The target was an outer membrane beta-barrel protein from Flavobacterium, possibly just one domain of it.

Target sequence: MKQLSKKIKLIISCFLFISASAKAQELYFSTGLNLTTYDFKGTDNLPLEFKTKSSSFYEIGYVFKLMDNRLNYSAGLAINGYDSSAGDSANHYDWQTTYMGLNNQLQYVIIPSNRVPFELSAGAQMQLMHIINGEQKINGETFDLTKEKEFSGFWIQPGGIITAKYFISDDWQMSLGYNYSIGMNLSNSTEEKLKFNNQQIRFGIHFNIN

Starting minibinder sequence: DFFDDDDEGVEKLYKKLQKKIYLFYFYIDDDDDDDEDVLYKMFIALILNHILNILFNFYMYLRR

Folding the sequences together gives this model.
Amino acid sequence: MKQLSKKIKLIISCFLFISASAKAQELYFSTGLNLTTYDFKGTDNLPLEFKTKSSSFYEIGYVFKLMDNRLNYSAGLAINGYDSSAGDSANHYDWQTTYMGLNNQLQYVIIPSNRVPFELSAGAQMQLMHIINGEQKINGETFDLTKEKEFSGFWIQPGGIITAKYFISDDWQMSLGYNYSIGMNLSNSTEEKLKFNNQQIRFGIHFNIN
Amino acid sequence: DFFDDDDEGVEKLYKKLQKKIYLFYFYIDDDDDDDEDVLYKMFIALILNHILNILFNFYMYLRR
């Protein structure tokens, strides 16, 4: 636990250092779909069949263009829904969760926008997040999740991302992105460790500052 | 002129506030707090810095 906490502090310090620059090149707003499947390692209980559900996200942030526009660093404040379900022959479970987080992405520009108004980039992301709302439904009855150890506390969400941008004008762009990530709880240690897999389809609008 | 000084003043305020956020982060004492309290303080510092950067860059977008 102490060794993991030291690594997280280092990561956060790196993000603060990178974001010390006063002037970014783009502002963006992004939204889209999360397709989430929970992965919950059970005890000796009956097996549960976990199912993918969709939810939404909303993100606002900024982009620094580095290394002669070959490397894009973005940082955003995001609200994500991560919904899933499970069931067996007797019971049906639905989970609805909402997390607030700080999403950091580092992407290499594979196809730069030289002669065409198009850019393709790919790279890694890392989100640090905390639950802000959550509920569990068991056969129609609703229960609050915000204090449950499996869902509460701090989470990290490492993943991969690919982004296509189309430059509408000198002032603004549209983007389409795909992200695959795994959410892992950092704060709470339980015998049943909850993780989730998430696929994200991202639509964005970007405004050039410079 | 008064309006010309507004942009330099805003940038100075931004840097002053950012320095305060970084000082708050740098002086988080993890030996006296439990790991959860340390993570909350770091998360708050990150959020404040992101909000400050978004606001400053939105101002720069409007000014251009």

All structures and outcomes here were computed, by predicting each complex and scoring its interface, and none was measured.

The first trial made the binder mutations D6E/L39I/L46M. D6 had no consistent partner, while in the second helix L39 lay against target I8 and F154, and L46 against target I12, F15, L16 and L102. The variant was inferior by the score to the starting design, which remained the template. It could not be placed reliably on the target, so contacts could not explain the loss.

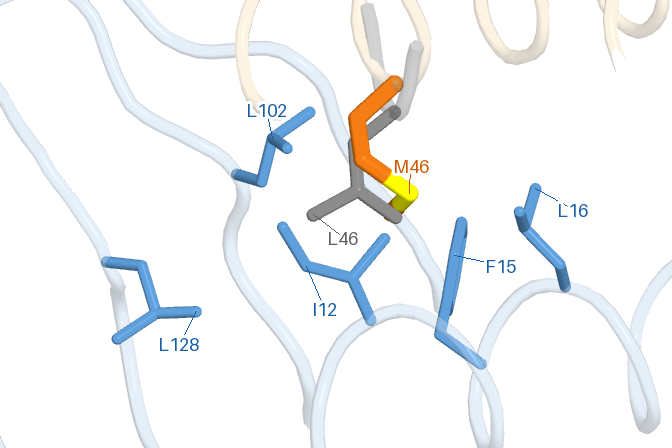
L46M beside target I12, F15, L16 and L102, with the old side chain gray, the new one orange and target residues blue. These views use one predicted model apiece and draw its polar contacts as dashes; some don't hold up in repeat predictions, and the text doesn't count them.

In E36R/F43L/Y61S, binder E36 had only grazed the target, but F43 had rested on target L128, M129, H130 and F154, and Y61 on target F207 and I209. Binding was predicted to weaken greatly, and the model was uncertain. Giving up both aromatic rings probably removed much nonpolar contact.

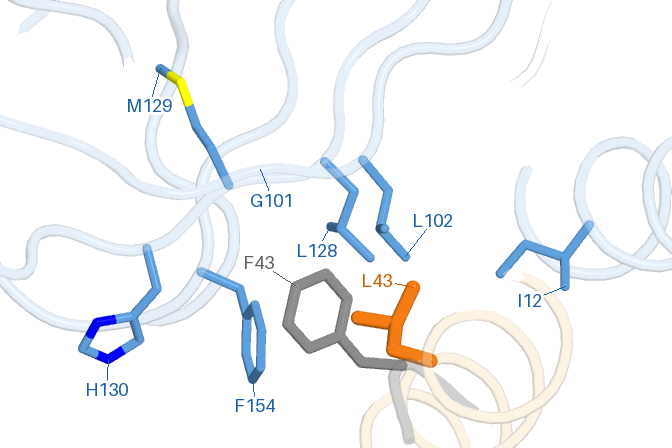
F43L with target L102, L128, M129, H130 and F154.

Q18M/I54M changed a binder glutamine that brushed target S19 and A20, and an isoleucine seated on target strand residues I60, G61 and Y62. The result was expected to be a far weaker binder. No trustworthy arrangement emerged, though flexible methionine may fit that surface less well than branched isoleucine.

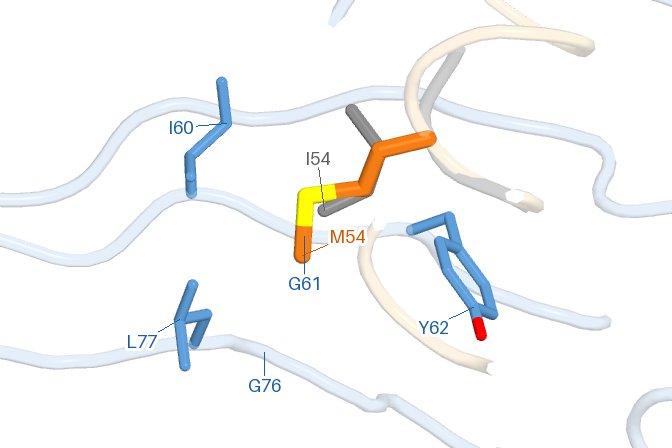
I54M with target I60, G61 and Y62.

Next came Y25L/N49Y/R64K. In the binder's first helix, Y25 had touched target I12, S13 and L16, hydrogen bonding to S13. N49 had touched target L16 and bonded to S19, while terminal R64 had engaged target D171, N208 and I209. The combination was predicted to strengthen binding and became the template. L25 retained only L16, but Y49 kept the S19 bond and added target F15. K64 preserved the D171 salt bridge and N208 backbone bond. Tyrosine may suit position 49 by offering both a hydroxyl and a broad ring, although its contribution was not isolated.

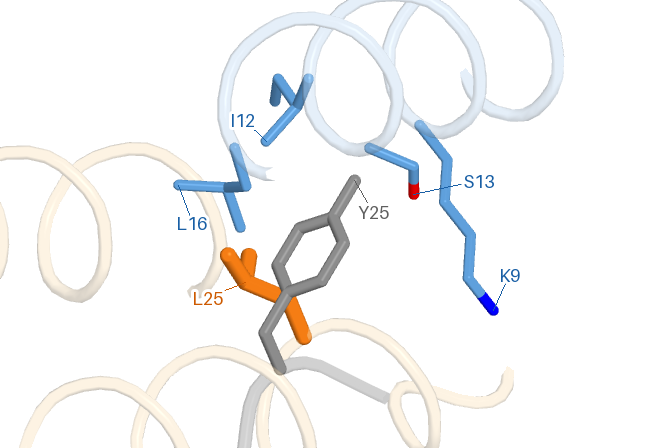
Y25L with target I12, S13 and L16.

L25Q/N53G replaced the binder's leucine against target L16 and its asparagine hydrogen bonded to target Y62. This pair was far inferior by the score, with no dependable binding geometry. Glutamine is polar for such a greasy patch, and glycine tends to destabilize helices, so either could have been responsible.

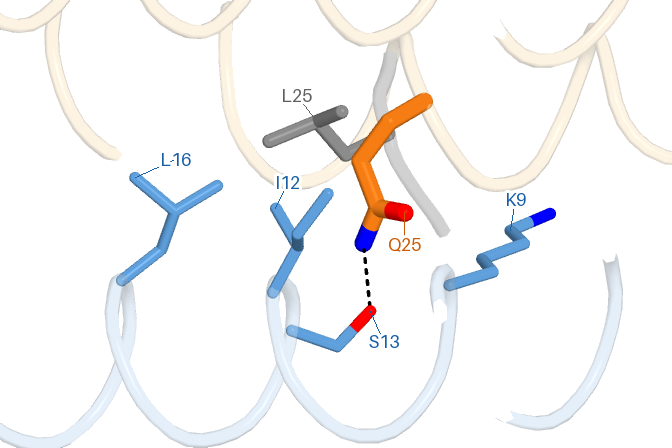
L25Q with target I12, S13 and L16.

V38H/F43V altered binder V38, which skimmed target S5, and F43, whose patch in this template included target M100 and L102. The mutations were expected to hurt badly. The complex was too uncertain to inspect, but valine probably could not span the surface that the ring had covered.

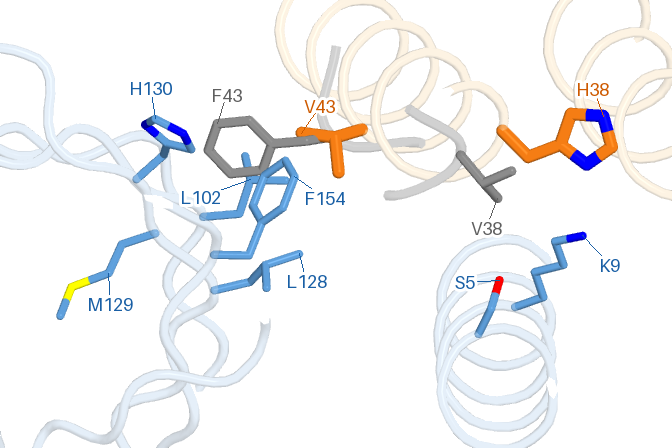
V38H/F43V with target S5, L102, L128, H130 and F154.

M42R/F43R changed the same phenylalanine and its neighbour, binder M42, which leaned on target K9 and I12. A much weaker binder was predicted, and its placement was unreliable. Adjacent positive charges would plausibly be costly against largely nonpolar surfaces, particularly near a target lysine.

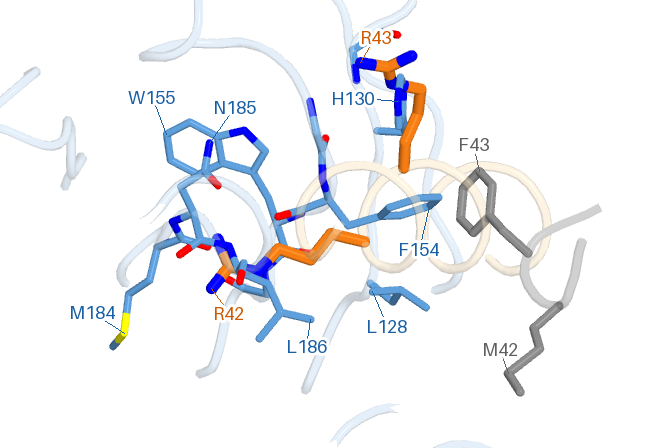
M42R/F43R, laid onto the earlier design's pose, with target L128, H130, F154 and W155.

In F26E/F43H/I54F, binder F26 had bonded to target K9 through its backbone, F43 had covered the patch around target L128, and I54 had met target I60 through Y62. The score was far inferior, and no credible complex resulted. Histidine may be too polar at 43, or phenylalanine too bulky at 54. The template stayed unchanged.

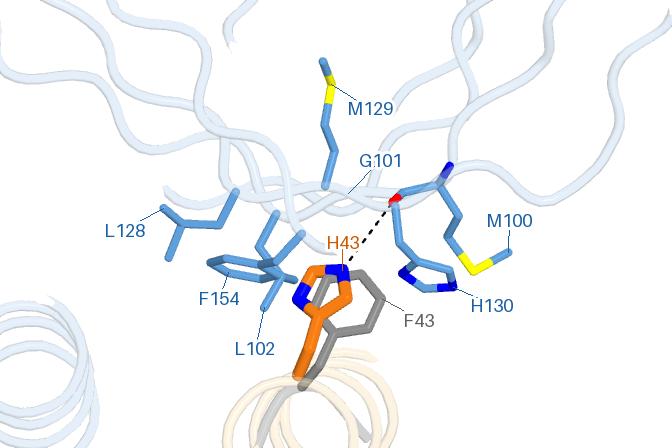
F43H with target M100, L102, L128, H130 and F154.

F56Y/N57Y lay late in the binder's second helix, where F56 had no persistent contact and N57 touched target I209. This variant was expected to be a stronger binder and became the template. Y56 only grazed target K23, whereas Y57 lay against target A24, Y62 and I209 and hydrogen bonded to the A24 backbone. The longer reach of Y57 seemed the likelier source of the gain.

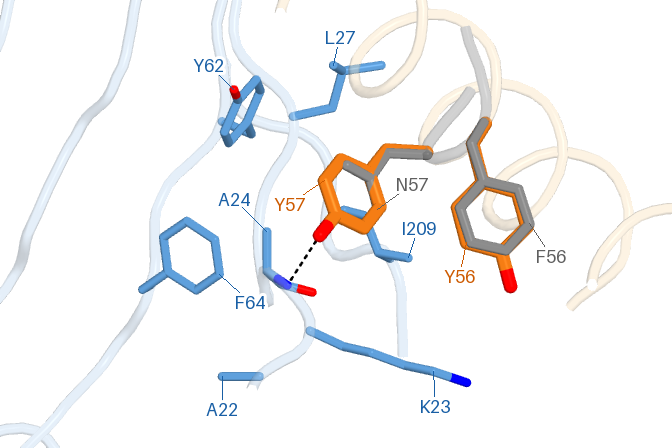
F56Y/N57Y with target K23, A24, Y62 and I209.

Before L46R/N53A/F58V, binder L46 touched target I12 and L102, N53 bonded to target Y62, and F58 covered target L27. The mutations were predicted to weaken binding and were dropped. R46 traded I12 for target L16, V58 still reached L27, and A53 touched Y62 without the hydrogen bond. Binder Y49 also lost its F15 contact and S19 bond. The lost bonds and a charge among nonpolar residues may both have mattered.

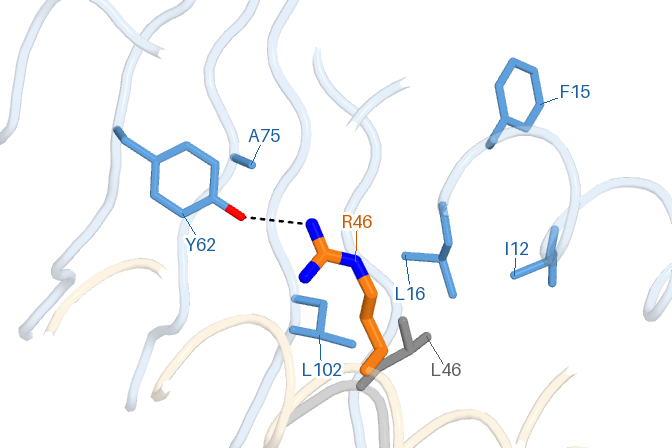
L46R with target I12, F15, L16 and L102.

L46M/I47V/F58I revisited binder L46 and F58, with the same partners, and included I47, which touched target L77. The score was essentially unchanged, so the template was kept. M46 reached target I12, F15, L16 and L102, while V47 and I58 held the old contacts. These sites apparently tolerated other hydrophobic shapes.

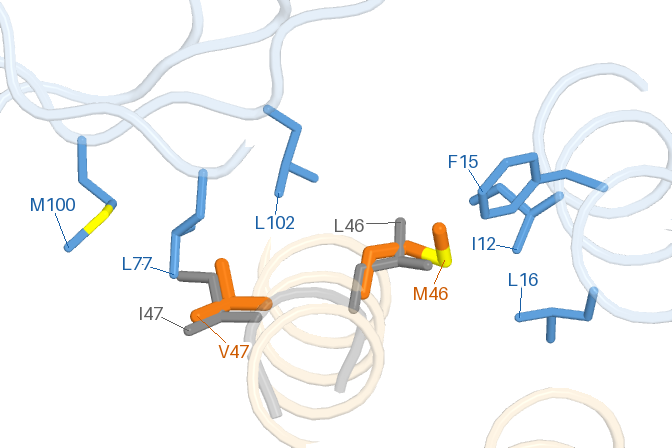
L46M/I47V with target I12, F15, L16, L77 and L102.

L25F/D30V/D35E faced the target's N-terminal end. Binder L25 had touched target I12, loop residue D30 had brushed target S5 and K6, and D35 had met target M1 and K2, bonding to the K2 backbone. The set was superior by the score and became the template. F25 spread across target K9, I12, S13 and L16, V30 lay against K6 and K9, and E35 kept M1 while bonding to S5. Binder D31 also gained a salt bridge to target K6. Broader nonpolar coverage of this helix, including the lysines' hydrocarbon stems, probably helped, but no single mutation could be credited.

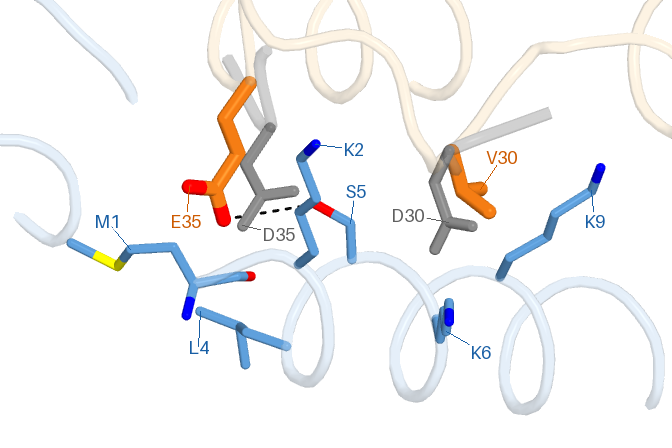
D30V/D35E with target M1, K2, S5, K6 and K9.

In F26L/L39I, binder F26 had supplied a backbone bond to target K9, and L39 had touched target F154. Predicted binding stayed about the same, and the pair was not adopted. Both contacts survived, as might be expected of a backbone bond and a swap between similar side chains.

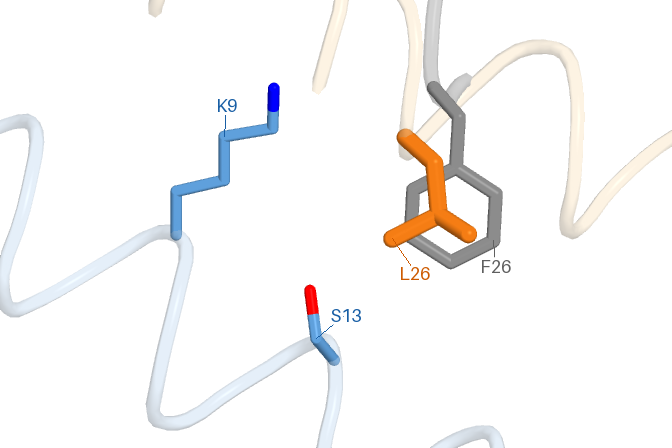
F26L with target K9 and S13.

Y40A/I47V shortened binder Y40, which lay on target F154, and I47, which lay on target L77 and L102. The mutations were expected neither to help nor to hurt appreciably, and the template stood. A40 still reached F154, and V47 exchanged L102 for target M100, although binder F43 lost L128 and H130. The ring at 40 seemed dispensable.

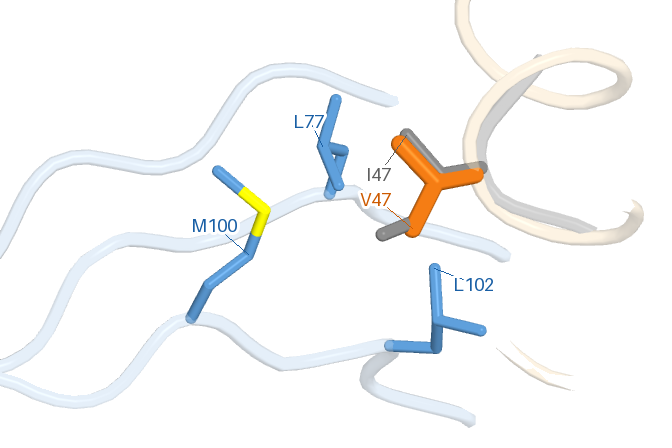
I47V with target L77, M100 and L102.

D33E/M42Q/I47V combined that valine with changes to binder D33, salt bridged to target K2, and M42, nestled against target I8, K9 and I12. The variant was expected to be a weaker binder. E33 lost the bridge, Q42 merely brushed K9, and V47 kept only L77. Binder F25 and F26 also lost contact with K9, suggesting a looser hold on the target helix.

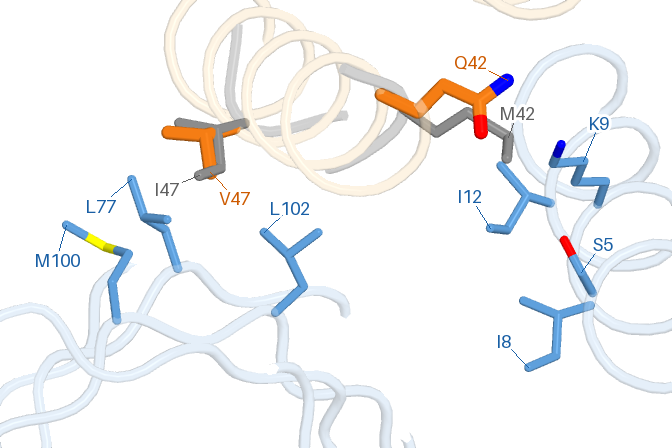
M42Q/I47V with target I8, K9, I12 and L77.

L39I/M42Q/I47V left D33 alone and changed binder L39, the neighbour of target F154, along with the same M42 and I47. It was inferior by the score. I39 retained F154 and V47 touched target L77 and M100, but Q42 again gave up I8 and I12. Because L39I and I47V had each appeared in neutral variants, glutamine's polarity at 42 was the likeliest cause.

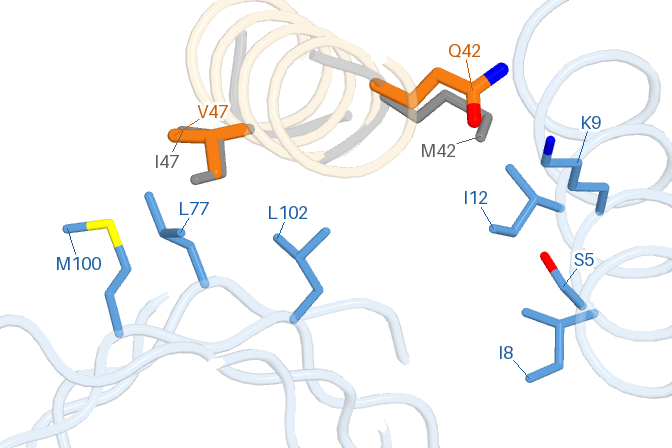
M42Q/I47V with target I8, K9, I12, L77 and M100.

I28F/F43Y changed binder loop residue I28, whose backbone bonded to target K9, and F43, which spanned target M100, L102, L128 through H130, and F154. The pair was expected to hurt binding and was discarded. F28 made no lasting contact. Y43 bonded to the M100 backbone and kept H130 and F154, but lost L102, L128 and M129. The new bond may not have repaid the lost packing, though the loop change could also have contributed.

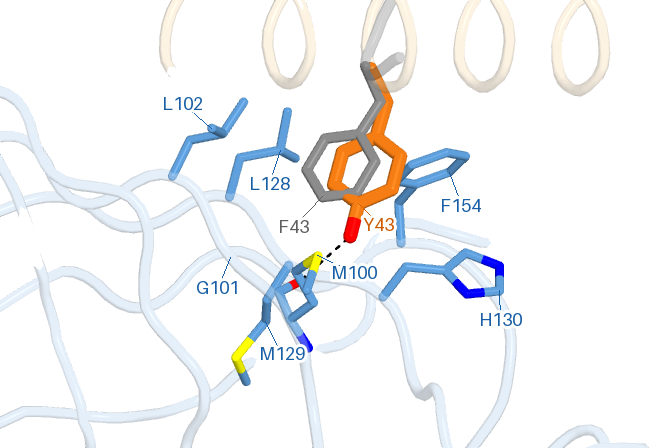
F43Y with target M100, L102, L128, H130 and F154.

The best design was therefore the template established by L25F/D30V/D35E. It carried Y25F/D30V/D35E/N49Y/F56Y/N57Y/R64K relative to the start, was far superior by the score, and had a confidently predicted interface.

Final sequence: DFFDDDDEGVEKLYKKLQKKIYLFFFYIDVDDDDEEDVLYKMFIALILYHILNILYYFYMYLRK

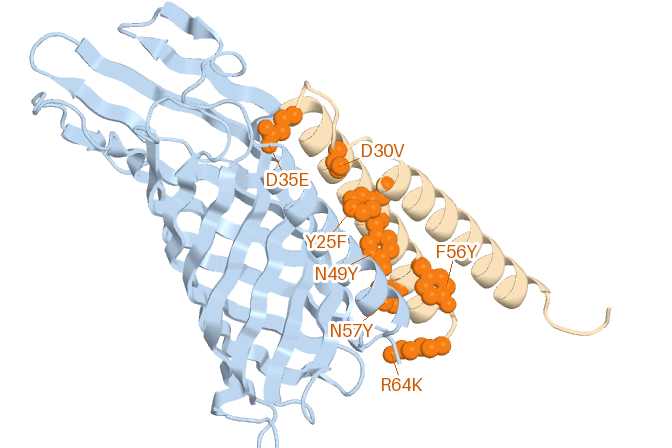
The whole final complex, with the target pale blue, the binder pale orange and side chains that differ from the start as orange spheres.

For this target, the predictions favored a hydrophobic binder face covering both the N-terminal helix and the neighbouring strands. Binder F25 and M42 covered the helix around target I12, while F43 and I54 covered the strands. Every variant replacing either of the latter was predicted to be weaker, although always alongside other mutations. Positions 39, 46, 47 and 58 accepted some alternative nonpolar side chains, and 40 accepted alanine.

The favored design also used tyrosines at 49 and 57 for combined packing and hydrogen bonding, and N53 to bond to target Y62. Its charges sat at the edges, with binder D31 and D33 meeting target K6 and K2, and binder K64 meeting target D171. The predictions argued against shrinking F43 or making it more polar, removing the N53 hydrogen bond, and putting polar or charged side chains such as glutamine at 25 or 42, or arginine at 46, into the nonpolar face.